# Substitutions in a minibinder against a tail fiber assembly protein

The target is a tail fiber assembly protein from Enterobacterales, or possibly one domain of it. Its site combines a patch of hydrophobic side chains with exposed loop backbone and a few acidic residues.

Target sequence: MEQYYYSTSKNLLFPGSLFSDYNDVGMWPDDAKPVSDEIYQEFGSTPAPAGKIMVTGDDGLPAWGDQPAPTQDELIANAESKKSSLLAAAAAAIAPLQDAVDLDIATDEETALQTAWKKYRVLLNRVDTSVAPDIEWPETPE

The starting binder has 63 residues and meets the site mainly through a strand and a helix: MEKRYRLREYVFRNGYSYHYEIEFYDEEKGEVVRKFRFRVNGDLSTAEEFLENLEKILKRKFQ

This is the structural model for those sequences.
């Protein structure tokens, strides 16, 4: 079994097979310590549990901590992605309804639904994502 | 020859978990010279620095 090492300054597990390569150029972390196979299995070979990120524990070994809260820029980016997806969904819902209207074969229900989707799309385009996460999303038509 | 060796990197992401497979490939022999597998369950920026240094180290060894 390959020996793994943990560096608290880097918060990273290192395969021992890289020691000579990194040490030869002075880049192996000075604080790297060998860890048990059990530590490697939990923190190095297995994905982190949902909502968790590896951090340095109080004992100087890896531990699970909570993922950090999103930054304002990340919240804005998430809101922009949501707005884009909702606009695409609205366009997809409107297109066949528009075809039925254009061919003069739309039912009253199809015409009403198209009007609802178009109103939704107008409101959606007006959404200001820069105030994420405090955004009032328009209700989708049902 | 600088074109003889090529770094091939494969990264698979699941949330904050990144699985790396890194191959140092010899174009003349058609074979992998060194292969590394590891996972990062956290701050990717420190792992990226580690990987950049690994690439430089391996390129120096096979020039």
């Amino acid at each position: 079994m390959e020996q793994y090492y943990y560096s608290t300054s880097k918060n990273l597990l290192f395969p021992g097979s890289l020691f000579s390569d990194y040490n030869d150029v002075g880049m192996w972390p000075d604080d790297a310590k060998p860890v048990s196979d059990e530590i490697y299995q939990e923190f190095g070979s297995t994905p982190a549990p949902a909502g968790k990120i590896m951090v340095t524990g109080d004992d100087g070994l890896p531990a699970w901590g909570d993922q950090p809260a999103p930054t304002q820029d990340e919240l804005i980016a998430n809101a922009e992605s949501k707005k884009s997806s909702l606009l695409a969904a609205a366009a997809a819902a409107i297109a066949p309804l528009q075809d039925a209207v254009d061919l003069d074969i739309a039912t009253d229900e199809e015409t009403a639904l198209q009007t609802a989707w178009k109103k939704y799309r107008v409101l959606l385009n007006r959404v200001d994502t820069s105030v994420a996460p405090d955004i009032e999303w328009p209700e989708t038509p049902e | 020859m600088e074109k003889r060796y090529r770094l091939r990197e494969y990264v698979f992401r699941n949330g904050y978990s990144y699985h790396y497979e890194i191959e140092f490939y010899d174009e003349e022999k058609g074979e992998v010279v060194r292969k590394f597998r590891f996972r990062v369950n956290g701050d990717l920026s420190t792992a990226e620095e580690f990987l950049e240094n690994l690439e430089k180290i391996l390129k120096r060894k096979f020039q």

The structures and binding effects below come from computation, and none has been measured. Each design is built on, and compared with, the best so far, called the working design.

## N53L/K61A

N53L/K61A is predicted to diminish binding. On the starting binder's helix, N53 rests against target M27 and K61 forms a salt bridge with target D21. Alanine cannot supply that charge, which may matter, but the variant has no reliable pose to check.

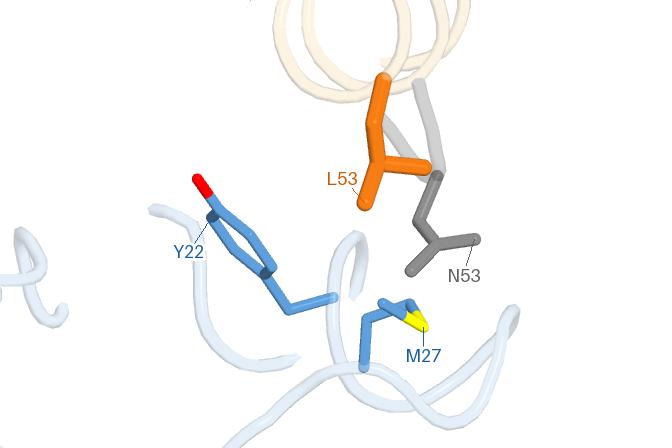
N53L near target Y22 and M27, with the old side chain gray, the new one orange and the target's residues blue. In every panel, a dashed line is a polar contact in that particular model; only those that persist from model to model count as bonds in the text.

## N14D/F38A

This pair is predicted to boost binding greatly. Neither original strand residue holds a steady contact. Now D14 lies against target P47 and hydrogen-bonds to the backbone of target A48, while A38 grazes target L12. The binder shifts, bringing its F36 onto target F14 and P15. Removing a bulky ring may allow this, though credit cannot be divided. Both substitutions enter the working design.

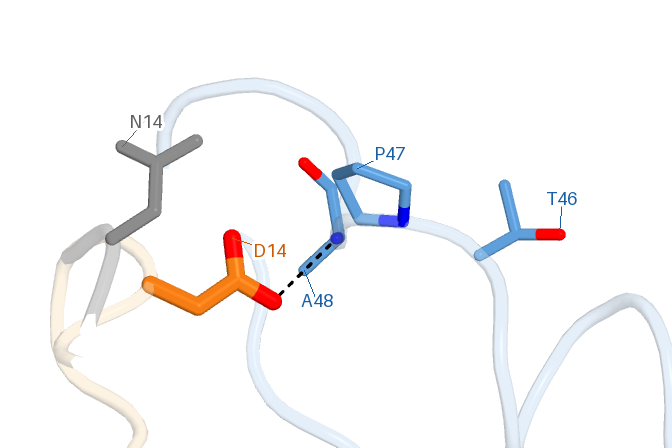
N14D beside target T46, P47 and A48.

## R37A/F50Y

Predicted binding diminishes sharply with R37A/F50Y, and no dependable pose emerges. Binder R37 only brushes the target, whereas F50 nestles among target residues including L12, F14, Y22 and M27. An added hydroxyl could be awkward in those greasy surroundings.

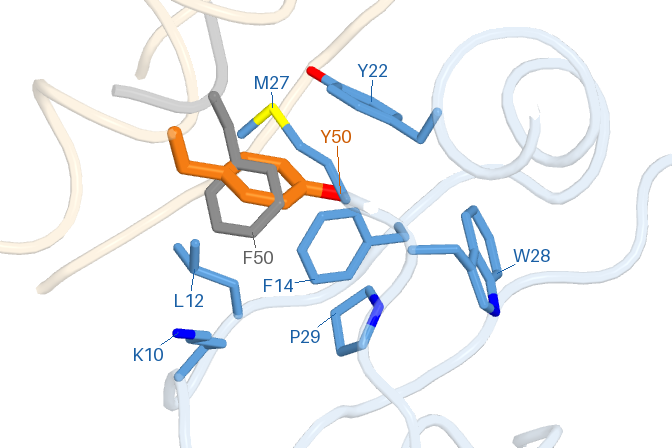
F50Y laid onto the earlier pose, among target L12, F14, Y22 and M27.

## R39N/N41A/F50Y

These three are also predicted to diminish binding greatly. In the working design, R39 hydrogen-bonds to the backbone of target F43 and T46, and N41 to that of target M54. Alanine cannot make a side-chain hydrogen bond, but with the pose unresolved, any of the substitutions could be responsible.

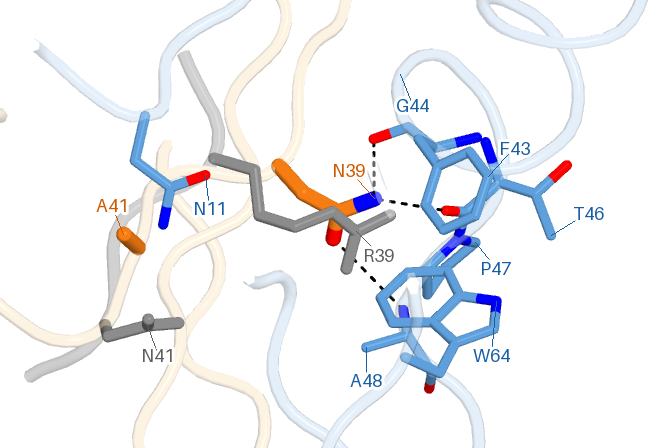
R39N/N41A near target F43, T46, P47 and A48.

## F36I/K61N

A large drop in binding is predicted for F36I/K61N, which cannot be placed with confidence. Binder F36 covers target F14, P15, L18 and Y22, and K61 pairs with target D21 and D24. Isoleucine lacks the broad ring and asparagine the charge, so both may contribute.

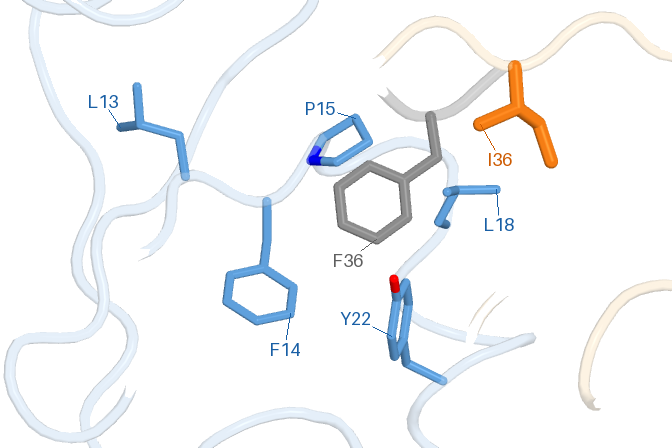
F36I near target F14, P15, L18 and Y22.

## R34L/N41Y/F50Y

The combination is predicted to diminish binding, and the binder docks differently. Its L34 loses arginine's salt bridge to target D21. Y41 leaves target I53 and M54 for a surface including Y4, P15 and Y40, while Y50 hydrogen-bonds to the backbone of target M27. The new contacts apparently do not repay those lost.

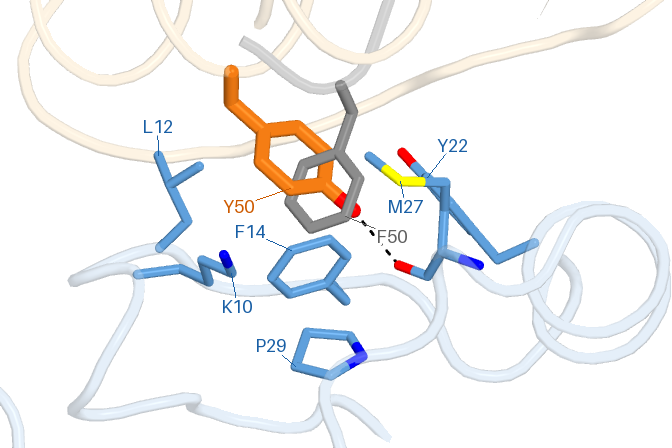
F50Y near target L12, F14 and M27, with the old binder laid onto the new pose.

## F36M/K61Y

F36M/K61Y is predicted to diminish binding severely, leaving no trustworthy pose. The binder again gives up both the ring over target F14 and P15 and the lysine facing target D21 and D24. Flexible methionine may fill that patch less well, but its effect is not isolated.

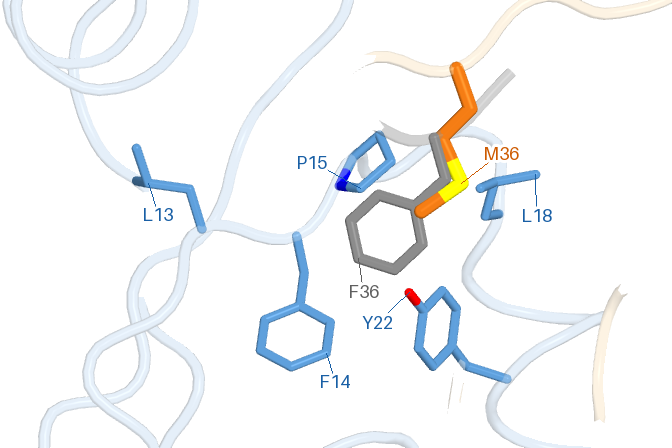
F36M beside target F14, P15 and L18.

## H19Y/R37A/R39N

Together, these strand substitutions are predicted to boost binding. Where histidine only skimmed target G44, binder Y19 lies along target S45, T46 and P47 and hydrogen-bonds to the S45 backbone. A37 also rests on target S45. N39 keeps arginine's bonds to the backbone of target F43 and T46 and adds A48; a compact amide seems well suited to this loop.

The pose shifts, and binder D14 now bonds with target G51 and Q67. All three substitutions are carried forward. R37A and R39N each appeared earlier in poorer designs, a reminder that a group's result says little about each member.

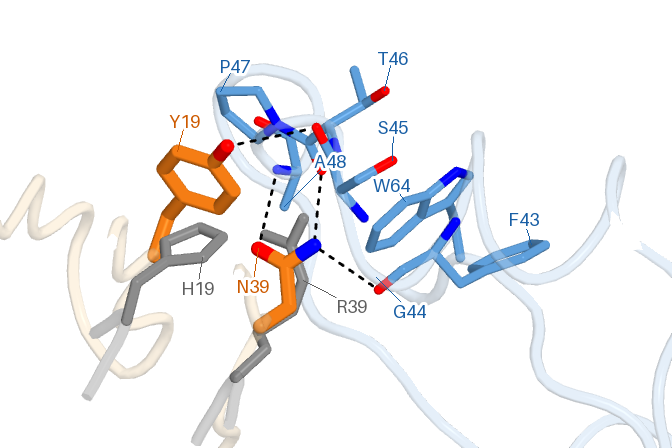
R39N and H19Y along target F43 through A48.

## A37M/R60W

Here the prediction is greatly diminished binding. Binder M37 touches target S45 just as alanine did, while W60 loses arginine's contact with target V25. The added bulk finds no new partners, and binder D14 loses its bond to target G51.

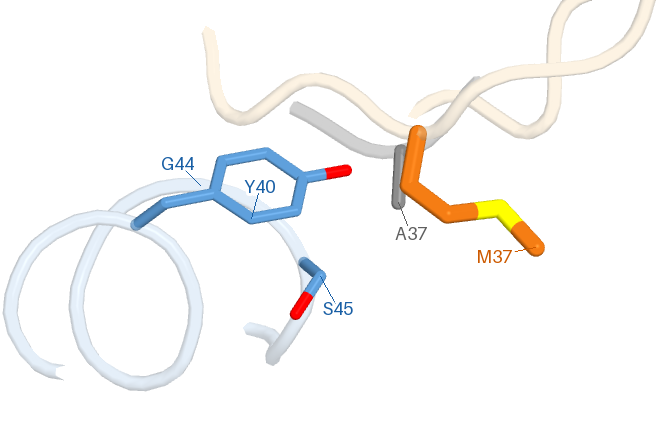
A37M near target Y40, G44 and S45.

## N53R/I57K

This helix pair is predicted to diminish binding markedly. Binder R53 keeps target M27 and adds a backbone bond to target V25. K57 gains a salt bridge with target D24 but abandons isoleucine's packing against target L18, D21 and Y22, and the pose shifts. The polar gains probably cannot replace that hydrophobic fit.

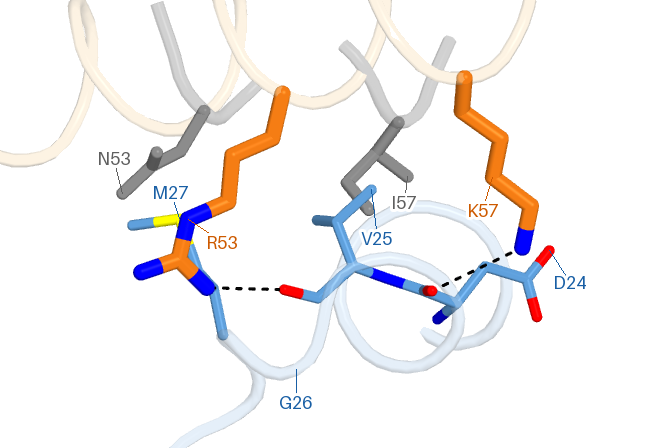
I57K and N53R near target D24, V25 and M27, with the old binder laid onto the new pose.

## G15Y/Y19Q

Binding is expected to diminish greatly with G15Y/Y19Q. The binder adopts another pose, where neither new residue holds a contact. Tyrosine's grip on target S45 through P47 is gone, and replacing the loop glycine near target Q67 may also strain the binder's turn.

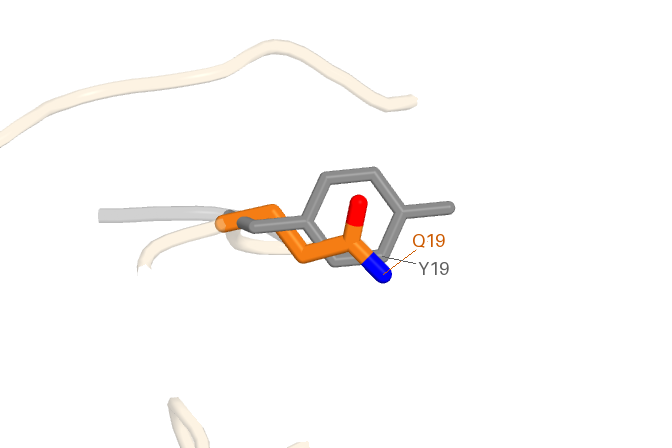
Y19Q with the old binder laid onto the new pose, and no target residue close enough to draw.

## Y19F/A38P

Y19F/A38P is predicted to diminish binding steeply, with no credible pose. Phenylalanine lacks the hydroxyl that can bond to the backbone of target S45. Binder A38 pairs backbone to backbone with target G44, and proline, having no amide hydrogen, could disrupt that pairing or the strand itself.

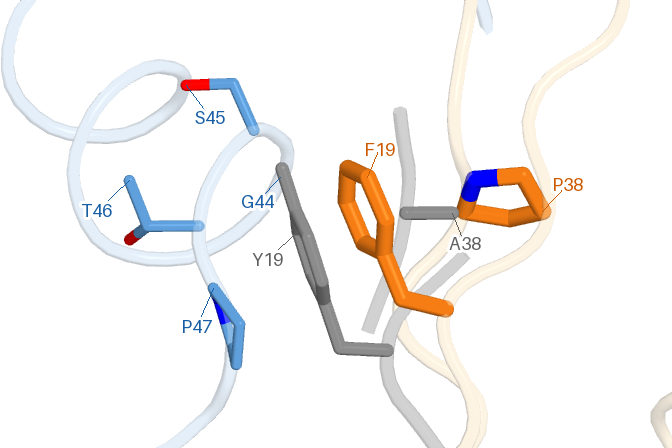
Y19F/A38P beside target G44 through P47.

## G15S/R34D

These substitutions are predicted to diminish binding considerably. Binder R34 currently forms a salt bridge with target E2 and a hydrogen bond with target S17. Aspartate hardly reaches S17 and may be repelled by E2. Binder S15 makes no lasting contact, and neighboring D14 and Y16 lose their backbone bonds to target Q67.

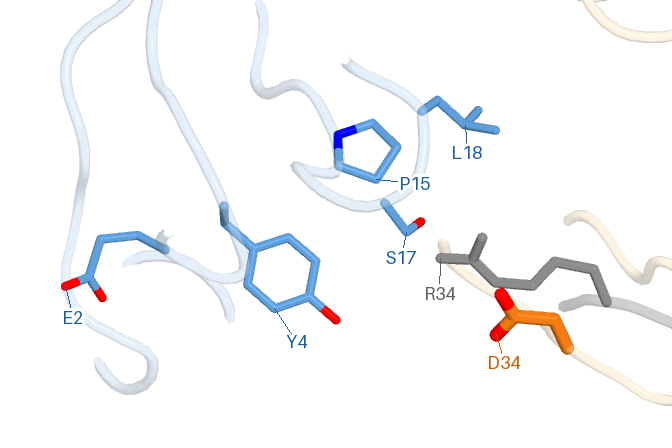
R34D near target E2 and S17.

## A37E/K61Y

The model predicts much diminished binding for A37E/K61Y. Binder E37 trades packing on target S45 for a backbone bond to target Y40 as the pose shifts. Y61 hydrogen-bonds to target D21, a likely poor exchange for lysine's salt bridge and its contact with target L18.

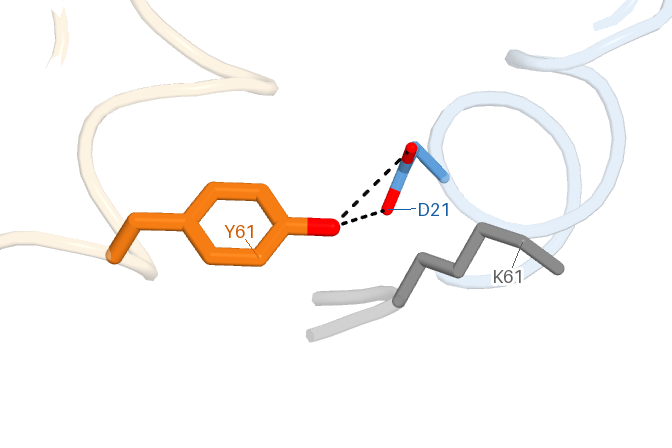
K61Y beside target D21, with the old binder laid onto the new pose.

## S17V/L58V

S17V/L58V is predicted to diminish binding substantially. Binder V17 settles against target I53, which serine only grazed, but the shorter V58 no longer reaches target L18. Binder F50 also leaves target L12, suggesting a less well seated helix.

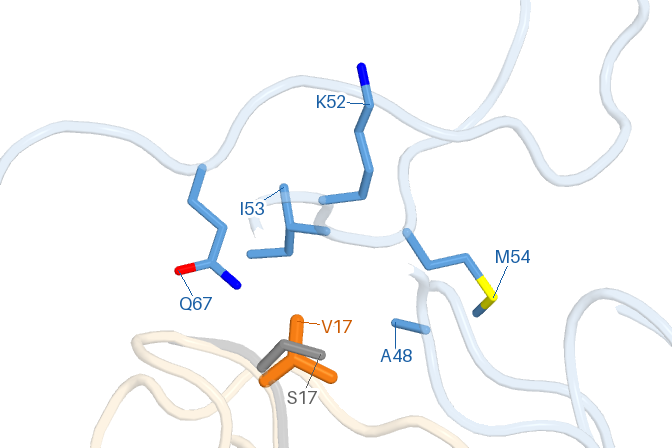
S17V near target K52, I53 and Q67.

## R34S/F50K

Predicted binding diminishes heavily with this pair. Binder S34 loses arginine's links to target E2 and S17. K50 still touches target L12, but puts a charge beside a hydrophobic side chain. The bond from binder D14 to target G51 disappears too.

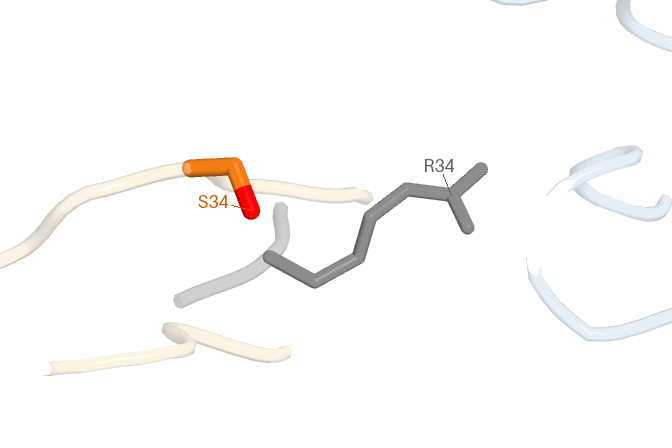
R34S with the old binder laid onto the new pose, and no target residue within drawing range.

## D14N/E31K

D14N/E31K is predicted to diminish binding greatly. Binder N14 retains the backbone bond to target Q67, but its side chain moves from the backbone of target G51 to that of A48 and P49. Binder position 31 has no steady contact either way. Both substitutions make the binder more positive, but the contacts do not explain so large a drop.

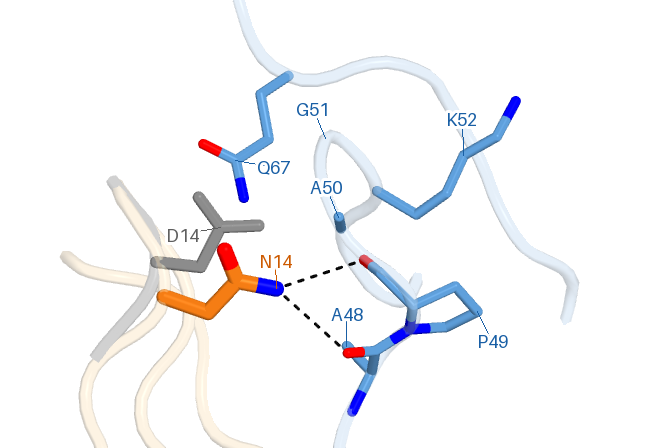
D14N near target A48, P49, G51 and Q67.

## R34F/N53D

R34F/N53D is predicted to boost binding. Binder F34 exchanges polar links to target E2 and S17 for packing on target P15 and L18. Nearby F36 releases target L18 and gains Y4, F14 and Y40, while D53 keeps asparagine's contact with target M27.

The paired rings plausibly cover this patch better. Leucine at binder position 34 made no steady contact in an earlier design, so shape may matter beyond hydrophobicity, though D53 could also contribute. Both substitutions join the working design.

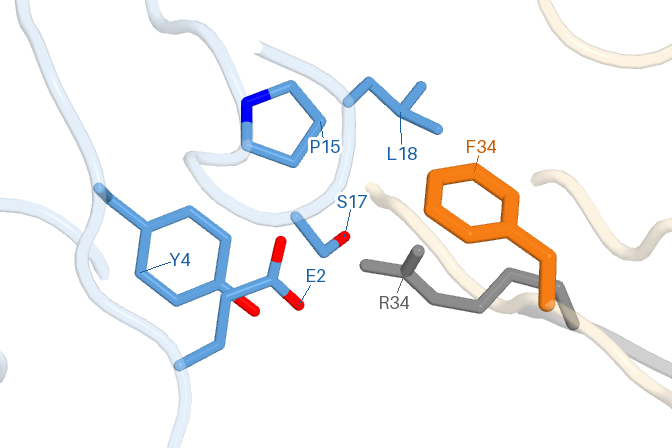
R34F beside target P15 and L18.

## N39L/N41D

This pair is predicted to diminish binding drastically, and the pose becomes uncertain. Binder N39 bonds to the backbone of target F43, T46 and A48, and N41 to that of target M54. Neither leucine nor aspartate has a side-chain donor for backbone carbonyls, a likely reason for the loss.

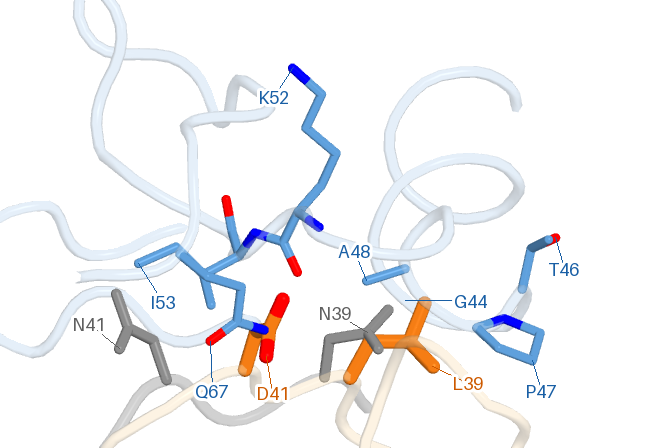
N39L/N41D laid onto the earlier pose, near target T46, A48 and I53.

## What this target wants from a binder

The best design overall carries N14D/H19Y/R34F/R37A/F38A/R39N/N53D and is predicted to bind far better than the start, with a confidently modelled interface.

Final sequence: MEKRYRLREYVFRDGYSYYYEIEFYDEEKGEVVFKFAANVNGDLSTAEEFLEDLEKILKRKFQ

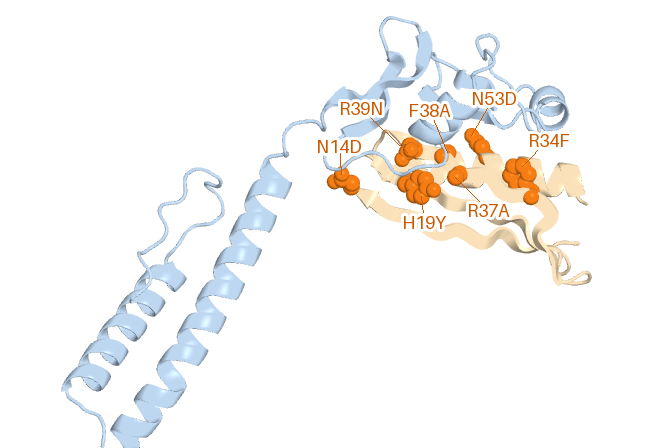
The final complex, with the target pale blue, the binder pale orange and side chains that differ from the start as orange spheres.

Substitutions always came in groups, so single-position preferences are inferences. The predictions favor aromatic rings at binder positions 34 and 36, over target P15 and its hydrophobic neighbors. Along target F43 through M54, they favor side chains that hydrogen-bond to backbone: binder D14, Y19, N39 and N41. Small alanines at binder 37 and 38 appear to let the strand lie close, with A38 pairing with target G44.

On the binder's helix, the predictions favor hydrophobic F50 against target L12, I57 and L58 against target L18, and a positive K61 facing target D21. They argue against charges at binder 50 or 57, proline or added bulk in the closely fitted strand, replacing the loop's G15, and removing the hydrogen-bond donors at 19, 39 and 41.